# Side-chain replacements in a minibinder against a Marinomonas SCP-2 protein

The starting design is a 90-residue helical minibinder that sits, mainly by its first two helices, against an SCP-2 sterol transfer family protein from Marinomonas. All structures and changes in binding here are predictions, not measurements.

Target: MSEANAVFDDMVSRFDADQADGMDAIFQFNMEEGASYYVTIDDGECTLGEGDHDDPTVTLEMDLDTLKSVMTGELDGMAAFMQGKIRAEGDIMLATKLTQIFPQ

Starting binder: SNLTPEERADRVNHYLVVYMFAKRAARRHPGDPEIRRIAERLRAVLEPPLRRGEPGDDETFREIKRLLRELVRATGDPDAAKYLRILEAA

The two are predicted to dock like this:
């Protein structure tokens, strides 16, 4: 299992279904190192896929160190966006919910 | 104004940060009707461009900056004040 895959497994394990109530979305994560992952939230379930999804709802770009720092609480998620370390495309409203759905 | 694609992407990502400050303001000041009104107005103006992933026109940008300035005044949030200066310099 790659380091990136382990980080995404951990993120998904933190999924808070109550915070995602009524959400159907596909979060595409494009890592600057080149790997890609997508997280599907459907009917209260959260699953991880590797690679590129054909039709993501929102796409996020960051490097792995940024994702790790946000997941450990070393970097505040809001600060990451302010510093340009995370960028979003698509339905960007969904990005505002990430820290609720995947709490530290 | 004639923004490049990268400048448009930058602006809409700035709107995400402003939306987060509006949420934080409402959370930190739950009994303050002035802050609630400003935060609600900010989120309402921000929601369409954020859902579309497009920043809208310069009038929208000016309105968002004006509302953020009101939010900073009402909350005293030093992080929001620093961010407002970044937006005003852009």
């Amino acid at each position: 299992m790659s380091e990136a895959n382990a980080v995404f497994d951990d993120m998904v394990s933190r999924f808070d279904a109550d915070q995602a109530d009524g959400m159907d979305a596909i979060f595409q994560f494009n890592m600057e190192e080149g790997a890609s992952y997508y997280v599907t939230i459907d009917d209260g379930e959260c699953t991880l896929g590797e690679g590129d999804h054909d039709d993501p709802t929102v796409t996020l770009e960051m490097d792995l160190d940024t994702l790790k720092s946000v997941m450990t609480g070393e970097l505040d998620g809001m600060a990451a966006f302010m510093q340009g370390k995370i960028r979003a495309e698509g339905d960007i409203m969904l990005a505002t919910k990430l820290t609720q759905i995947f709490p530290q | 104004s004639n923004l490049t694609p990268e400048e448009r992407a930058d602006r809409v990502n700035h709107y995400l940060v402003v939306y987060m400050f509006a949420k934080r303001a409402a959370r930190r000041h739950p009994g303050d009707p002035e802050i609630r009104r400003i935060a609600e107005r900010l989120r309402a103006v921000l929601e369409p461009p954020l859902r579309r992933g497009e920043p809208g026109d310069d009038e929208t940008f000016r309105e968002i900056k004006r509302l953020l300035r009101e939010l900073v005044r009402a909350t005293g949030d030093p992080d929001a004040a620093k961010y407002l200066r970044i937006l005003e310099a852009a």

Binder helix 1 lays V12, L16, V17, Y19, M20 and F21 across a largely hydrophobic surface formed by target M78, F81, M82, I92, M93, A95 and T96. Binder D10 pairs with target R87, and binder N13 hydrogen-bonds to the backbone of target A88. Around the end of helix 2, binder L50 and G53 make backbone hydrogen bonds with target I92 and G90, while binder R51 pairs with target D91.

Each trial replaces binder residues in the baseline, the best design up to that point.

## Trial 1: E47Q

E47, in helix 2, rests against target M93. With glutamine there, predicted affinity falls. Q47 only grazes M93, and binder L16 loses target T96, so removing the charge may loosen the fit.

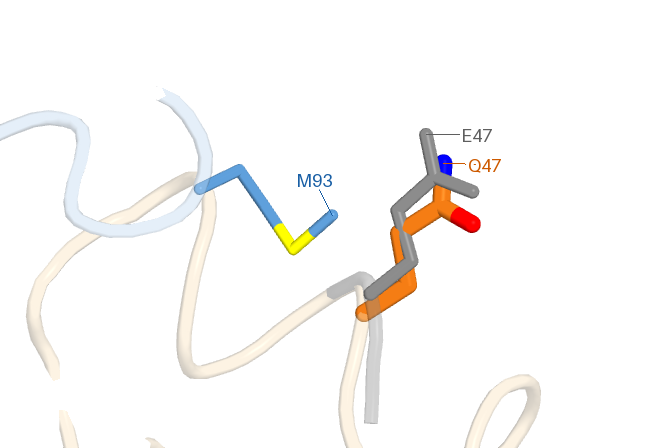
E47Q beside target M93, with the old side chain gray, the new one orange and target residues blue. Throughout, dashed lines are the polar contacts of just the one model drawn; the text follows the consensus of the predictions, so the two can differ.

## Trial 2: H14D

H14 lies in helix 1 without a steady target contact. Aspartate is predicted to be beneficial, and H14D enters the baseline. D14 has no steady partner either, so the contacts do not explain the gain.

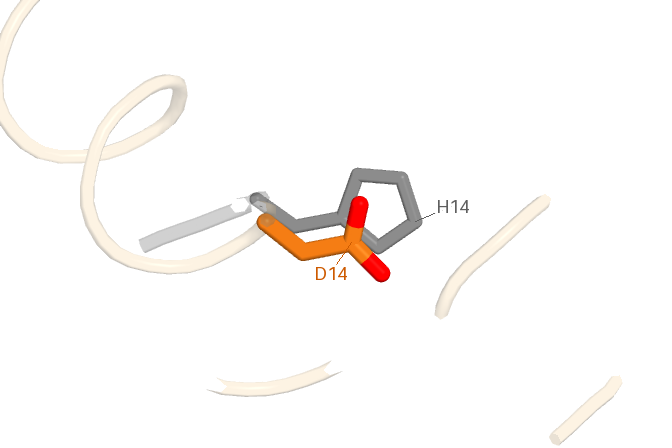
H14D, with no target residue near enough to draw.

## Trial 3: A9R+V17P+A90Q

In helix 1, A9 brushes target R87 and V17 lies against target F81 and M82; the terminal A90 has no steady partner. The combination ranks better and becomes the baseline.

R9 forms salt bridges with target E61 and E89, P17 keeps valine's partners, and Q90 stays unengaged. Binder N13 adds packing against target A88, binder M20 trades target F81 for T96, and binder R24 loses target M78. The new charge pairing is a plausible cause, but no replacement is tested alone.

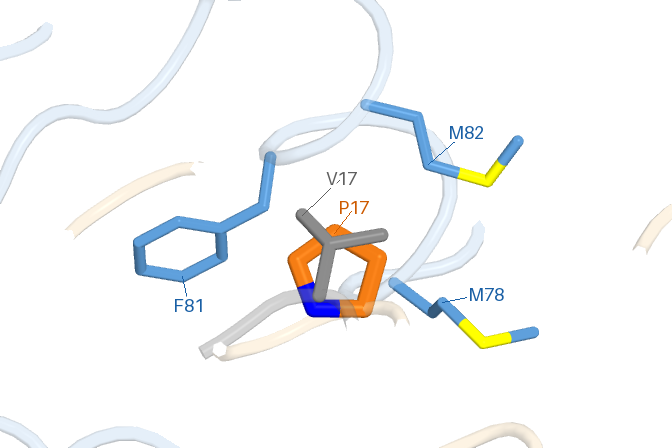
V17P with target M78, F81 and M82.

## Trial 4: V18L+M20W+Y83R

In helix 1, V18 has no steady partner and M20 touches target M78 and T96; Y83, in helix 4, meets target M82. Predicted affinity falls sharply. The variant cannot be placed confidently on the target, leaving no contacts to interpret.

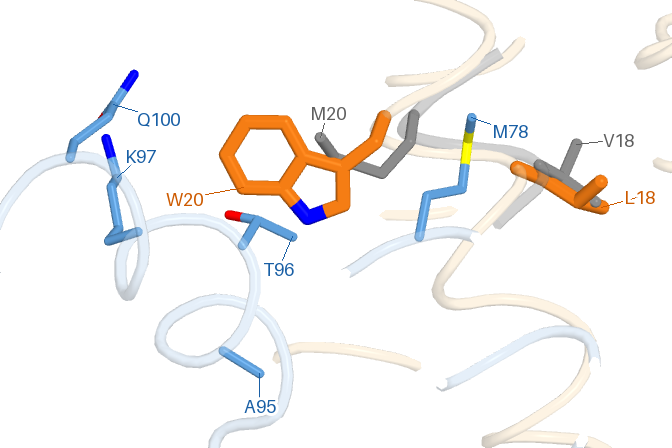
M20W and V18L laid onto the baseline pose, with target M78, A95, T96, K97 and Q100.

## Trial 5: M20W

Here M20, against target M78 and T96, is replaced alone. Tryptophan is predicted to be neutral and is not kept. It retains both partners and adds target G77 and F81, so a wider footprint need not help. By itself, M20W does not account for trial 4.

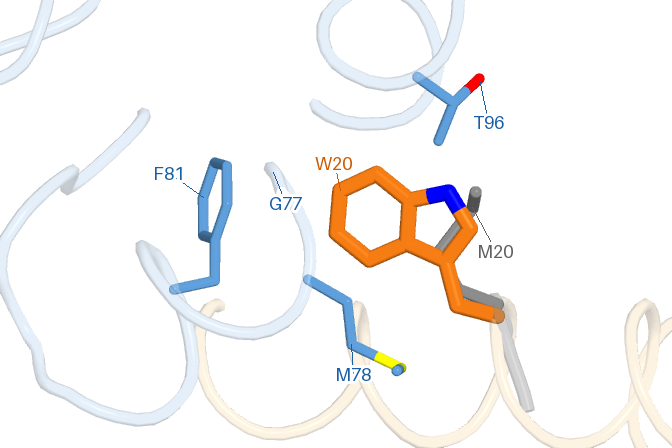
M20W among target G77, M78, F81 and T96.

## Trial 6: Y83R

Y83, which leans on target M82, also changes alone. The variant scores below the baseline. R83 hardly reaches M82, and binder P17 loses target F81. An aromatic ring probably suits the methionine better than a flexible, charged chain, though this loss is smaller than in trial 4.

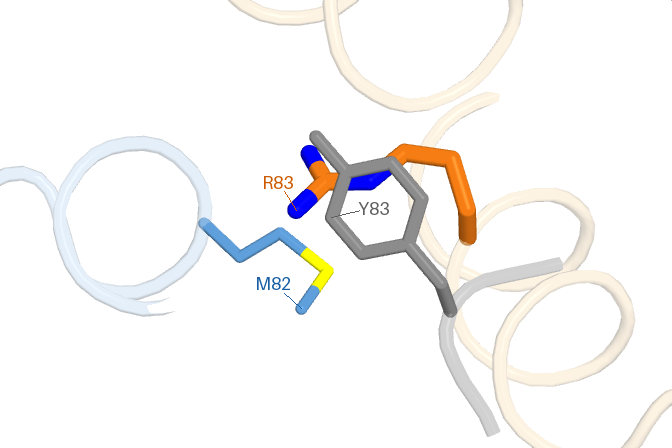
Y83R next to target M82.

## Trial 7: A26L

A26, in helix 1, makes no lasting target contact. Leucine ranks about level with it, and the baseline stands. The larger side chain finds no partner either.

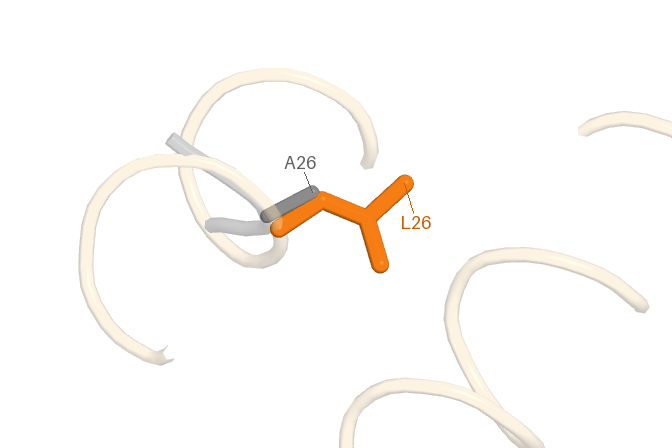
A26L, with no target residue within drawing range.

## Trial 8: D10M+V12M+P17V

D10 pairs with target R87, V12 touches target I92, and P17 sits on target F81 and M82. Together the replacements are predicted to be strongly deleterious.

M10 loses the salt bridge, while M12 and V17 keep their positions' partners. Nearby packing shifts, with binder M20 regaining target F81 and binder L16 losing target T96. The broken charge pair may contribute, but its share cannot be separated out.

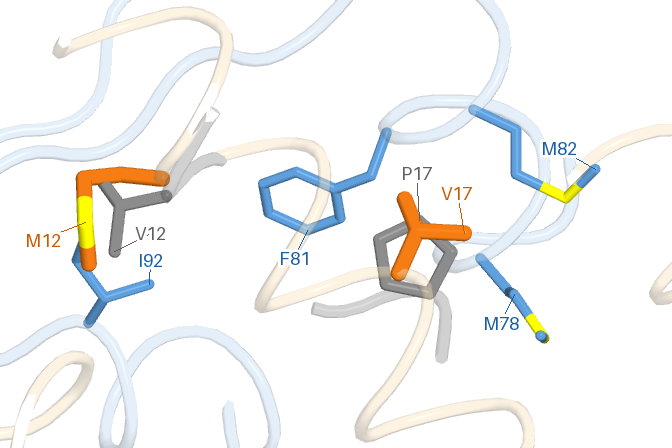
P17V and V12M with target M78, F81, M82 and I92.

## Trial 9: T4S

T4 sits in the N-terminal loop with no steady target partner. Serine leaves predicted affinity essentially unchanged and is not adopted. S4 is equally unengaged, although binder R9 now also touches target R87.

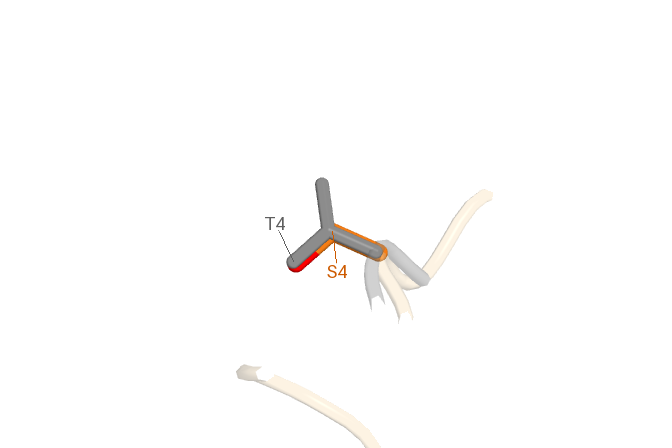
T4S, too far from the target for any of its residues to appear.

## Trial 10: A89R

A89, in helix 4, has no stable contact with the target. The variant scores about even with the baseline, which stays. R89 gains no partner, consistent with a position outside the interface.

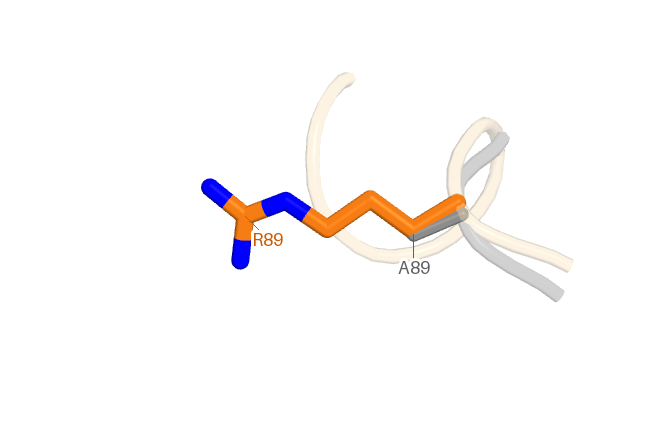
A89R, with no target residue close enough to show.

## Trial 11: N13W+F21Y+E47R

N13 lies against target R87 and A88, hydrogen-bonding to the latter's backbone. F21 touches target M78 and M82, and E47 meets target M93. This set ranks far worse, and no reliable pose emerges. Tryptophan may be too bulky for asparagine's site, but the other replacements could also matter.

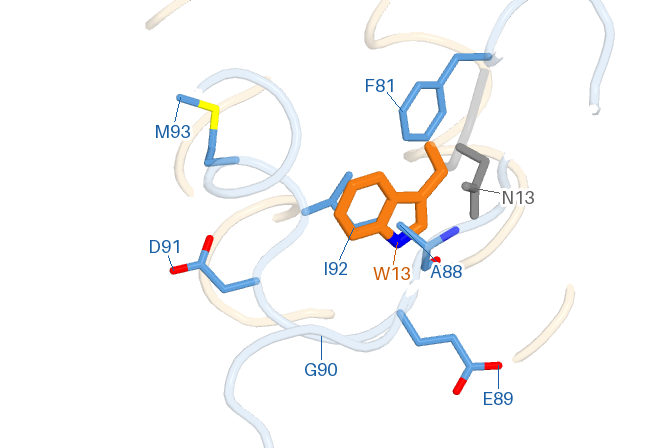
N13W laid onto the baseline pose, with target F81, A88, E89, G90, D91, I92 and M93.

## Trial 12: R9Y+V12A+F21Y

R9 bridges target E61 and E89, V12 contacts target I92, and F21 covers target M78 and M82. The replacements are predicted to impair binding severely.

Y9 lies against target R87 and E89 without salt bridges, A12 scarcely reaches I92, and Y21 holds no steady contact. Binder L16 picks up target M78, but the combined losses along helix 1 probably outweigh that.

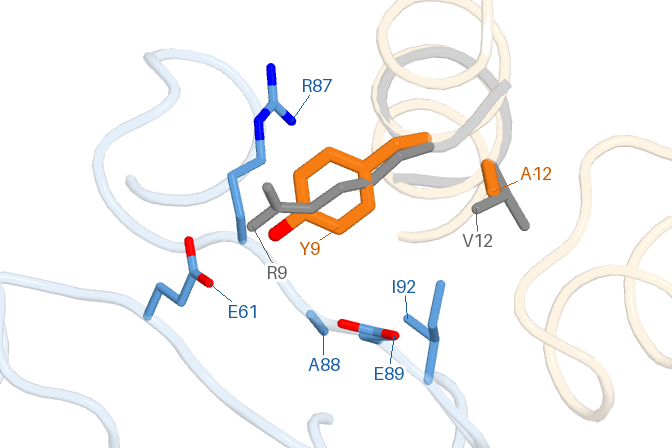
R9Y and V12A with target E61, R87, A88, E89 and I92.

## Trial 13: L68F

L68, in helix 3, does not steadily engage the target. Phenylalanine is predicted to be neutral and is not retained. F68 also lacks a partner, and binder R24 regains target M78 without evident benefit.

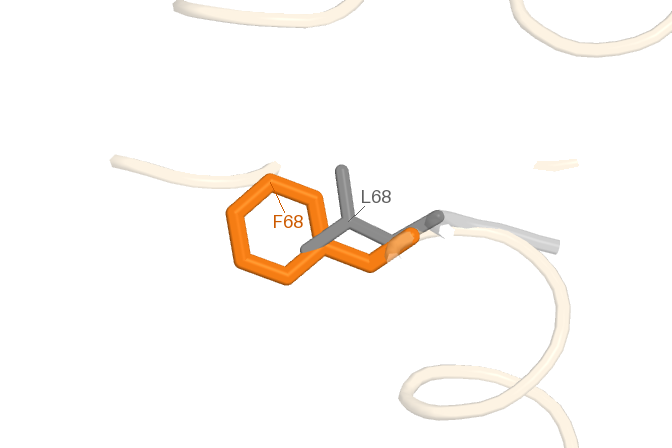
L68F, with no target residue near enough to include.

## Trial 14: P17A+E47Y+Y83D

P17 touches target F81 and M82, E47 target M93, and Y83 target M82. The variant scores far below the baseline and has no dependable pose. A carboxylate beside M82 may be unfavorable, echoing trial 6, but the cause is not isolated.

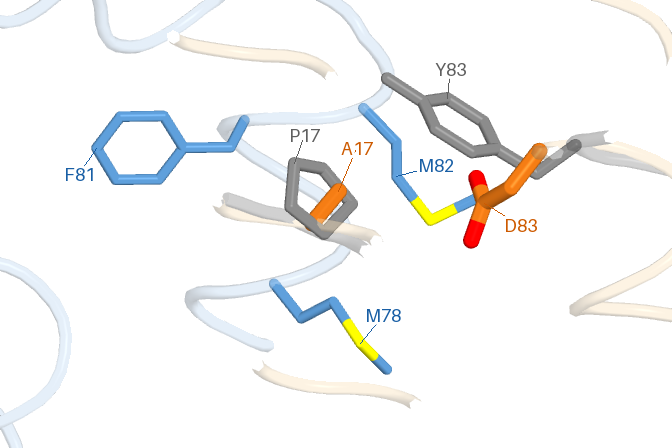
P17A and Y83D laid onto the baseline pose, with target M78, F81 and M82.

## Trial 15: R9K+P17L+Y19F

R9 pairs with target E61 and E89, P17 meets target F81 and M82, and Y19 rests on target M93. Predicted affinity falls steeply.

K9 keeps E89 but loses E61, L17 keeps proline's partners, and F19 adds target T96. Binder N13 loses its packing against target R87 and A88, and binder M20 loses T96. Reduced charge pairing and a shifted helix 1 are both possible explanations.

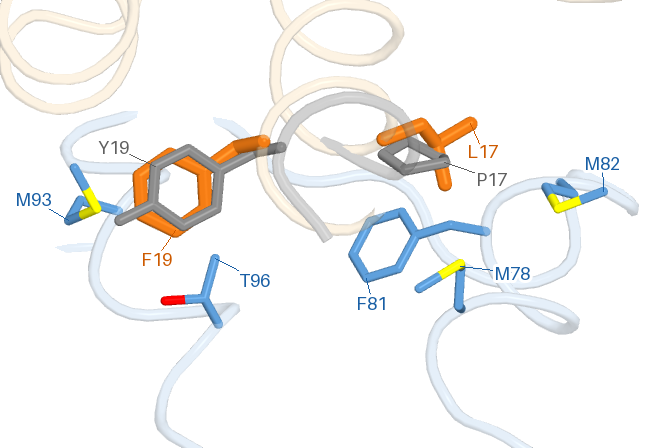
P17L and Y19F with target M78, F81, M82, M93 and T96.

## Trial 16: N13D+Y19I+R52A

N13 contacts target R87 and A88, Y19 touches target M93, and R52, in helix 2, skims target G90. The combination ranks far worse, with no trustworthy placement. Aspartate's side chain cannot donate a hydrogen bond as asparagine's can, which may cost the link to A88, although all three replacements remain suspects.

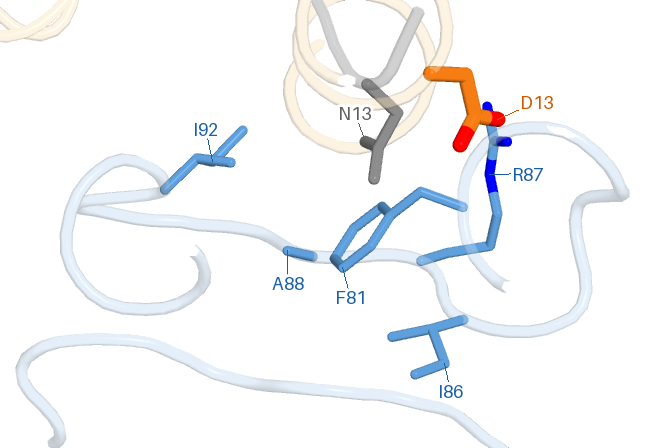
N13D laid onto the baseline pose, with target F81, I86, R87, A88 and I92.

## Trial 17: K23I+R51K+R52G

K23, in helix 1, has no steady partner in this baseline. R51 pairs with target D91 and touches target M93, while R52 brushes target G90. The set is predicted to be deleterious.

K51 keeps M93 but loses the salt bridge, and contacts at the other two positions are unchanged. Lysine's shorter reach may matter, as may glycine's tendency to loosen a helix.

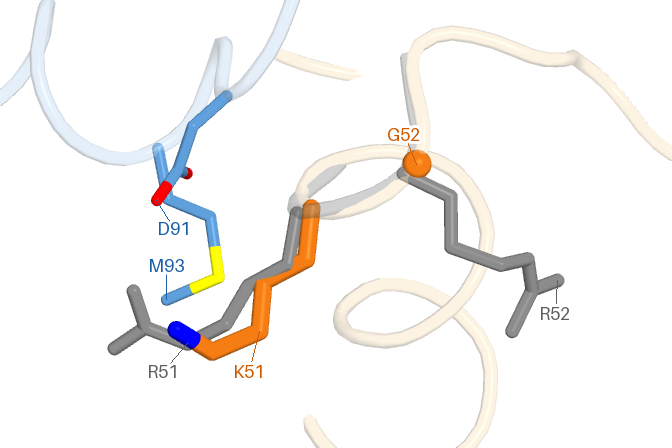
R51K and R52G with target D91 and M93.

## Trial 18: M20T

M20 spans target M78 and T96. Threonine ranks about the same, so methionine stays. T20 holds only M78, which binder L16 and P17 now touch and binder F21 releases; binder D79 gains target M82. This repacking may compensate for the smaller side chain.

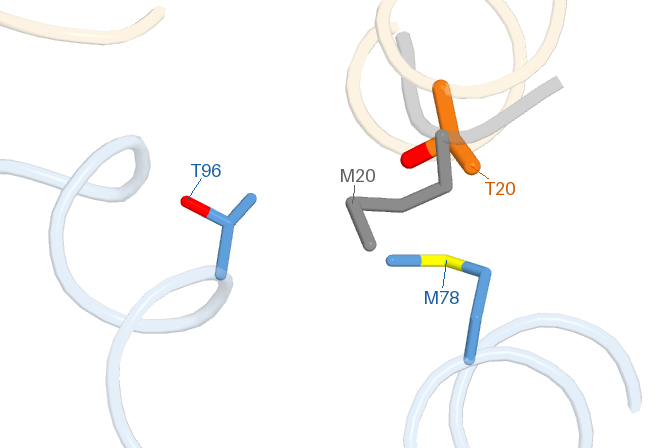
M20T with target M78 and T96.

## Trial 19: P17E

P17 sits against target F81 and M82. Glutamate is predicted to impair binding greatly, and the binder can no longer be placed with confidence. The likely reason is the cost of burying a charge against these nonpolar side chains.

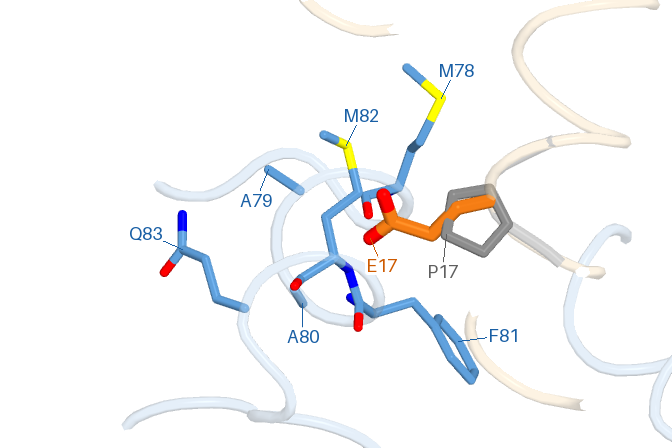
P17E laid onto the baseline pose, with target M78, A79, A80, F81, M82 and Q83.

## The final design: A9R+H14D+V17P+A90Q

The best design carries the replacements from trials 2 and 3. It ranks better than the start, and its interface is confidently predicted.

Final binder: SNLTPEERRDRVNDYLPVYMFAKRAARRHPGDPEIRRIAERLRAVLEPPLRRGEPGDDETFREIKRLLRELVRATGDPDAAKYLRILEAQ

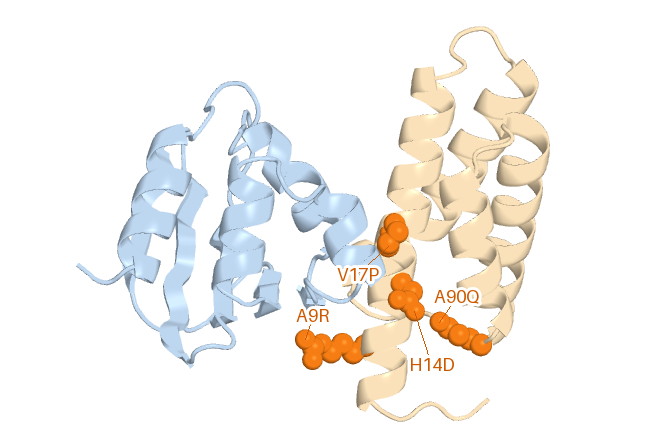
The final complex, with the target pale blue, the binder pale orange and side chains that differ from the start as orange spheres.

The predictions favor a nonpolar helix 1 face, with binder V12, L16, P17, Y19 and F21 covering target M78, F81, M82, I92 and M93. Tyrosine is preferred over arginine at binder position 83, and glutamate over glutamine at 47. Position 20 tolerates both tryptophan and threonine. Single replacements outside the interface are neutral, apart from the unexplained benefit of H14D.

Around that core, the favored design pairs binder R9 with target E61 and E89, binder D10 with target R87, and binder R51 with target D91. Binder N13, a small amide, and the backbones of binder L50 and G53 hydrogen-bond to the target backbone. Evidence for these polar side chains comes only from combined replacements, but it favors keeping them. The clearest thing to avoid is charge facing target F81 and M82, above all glutamate at binder position 17.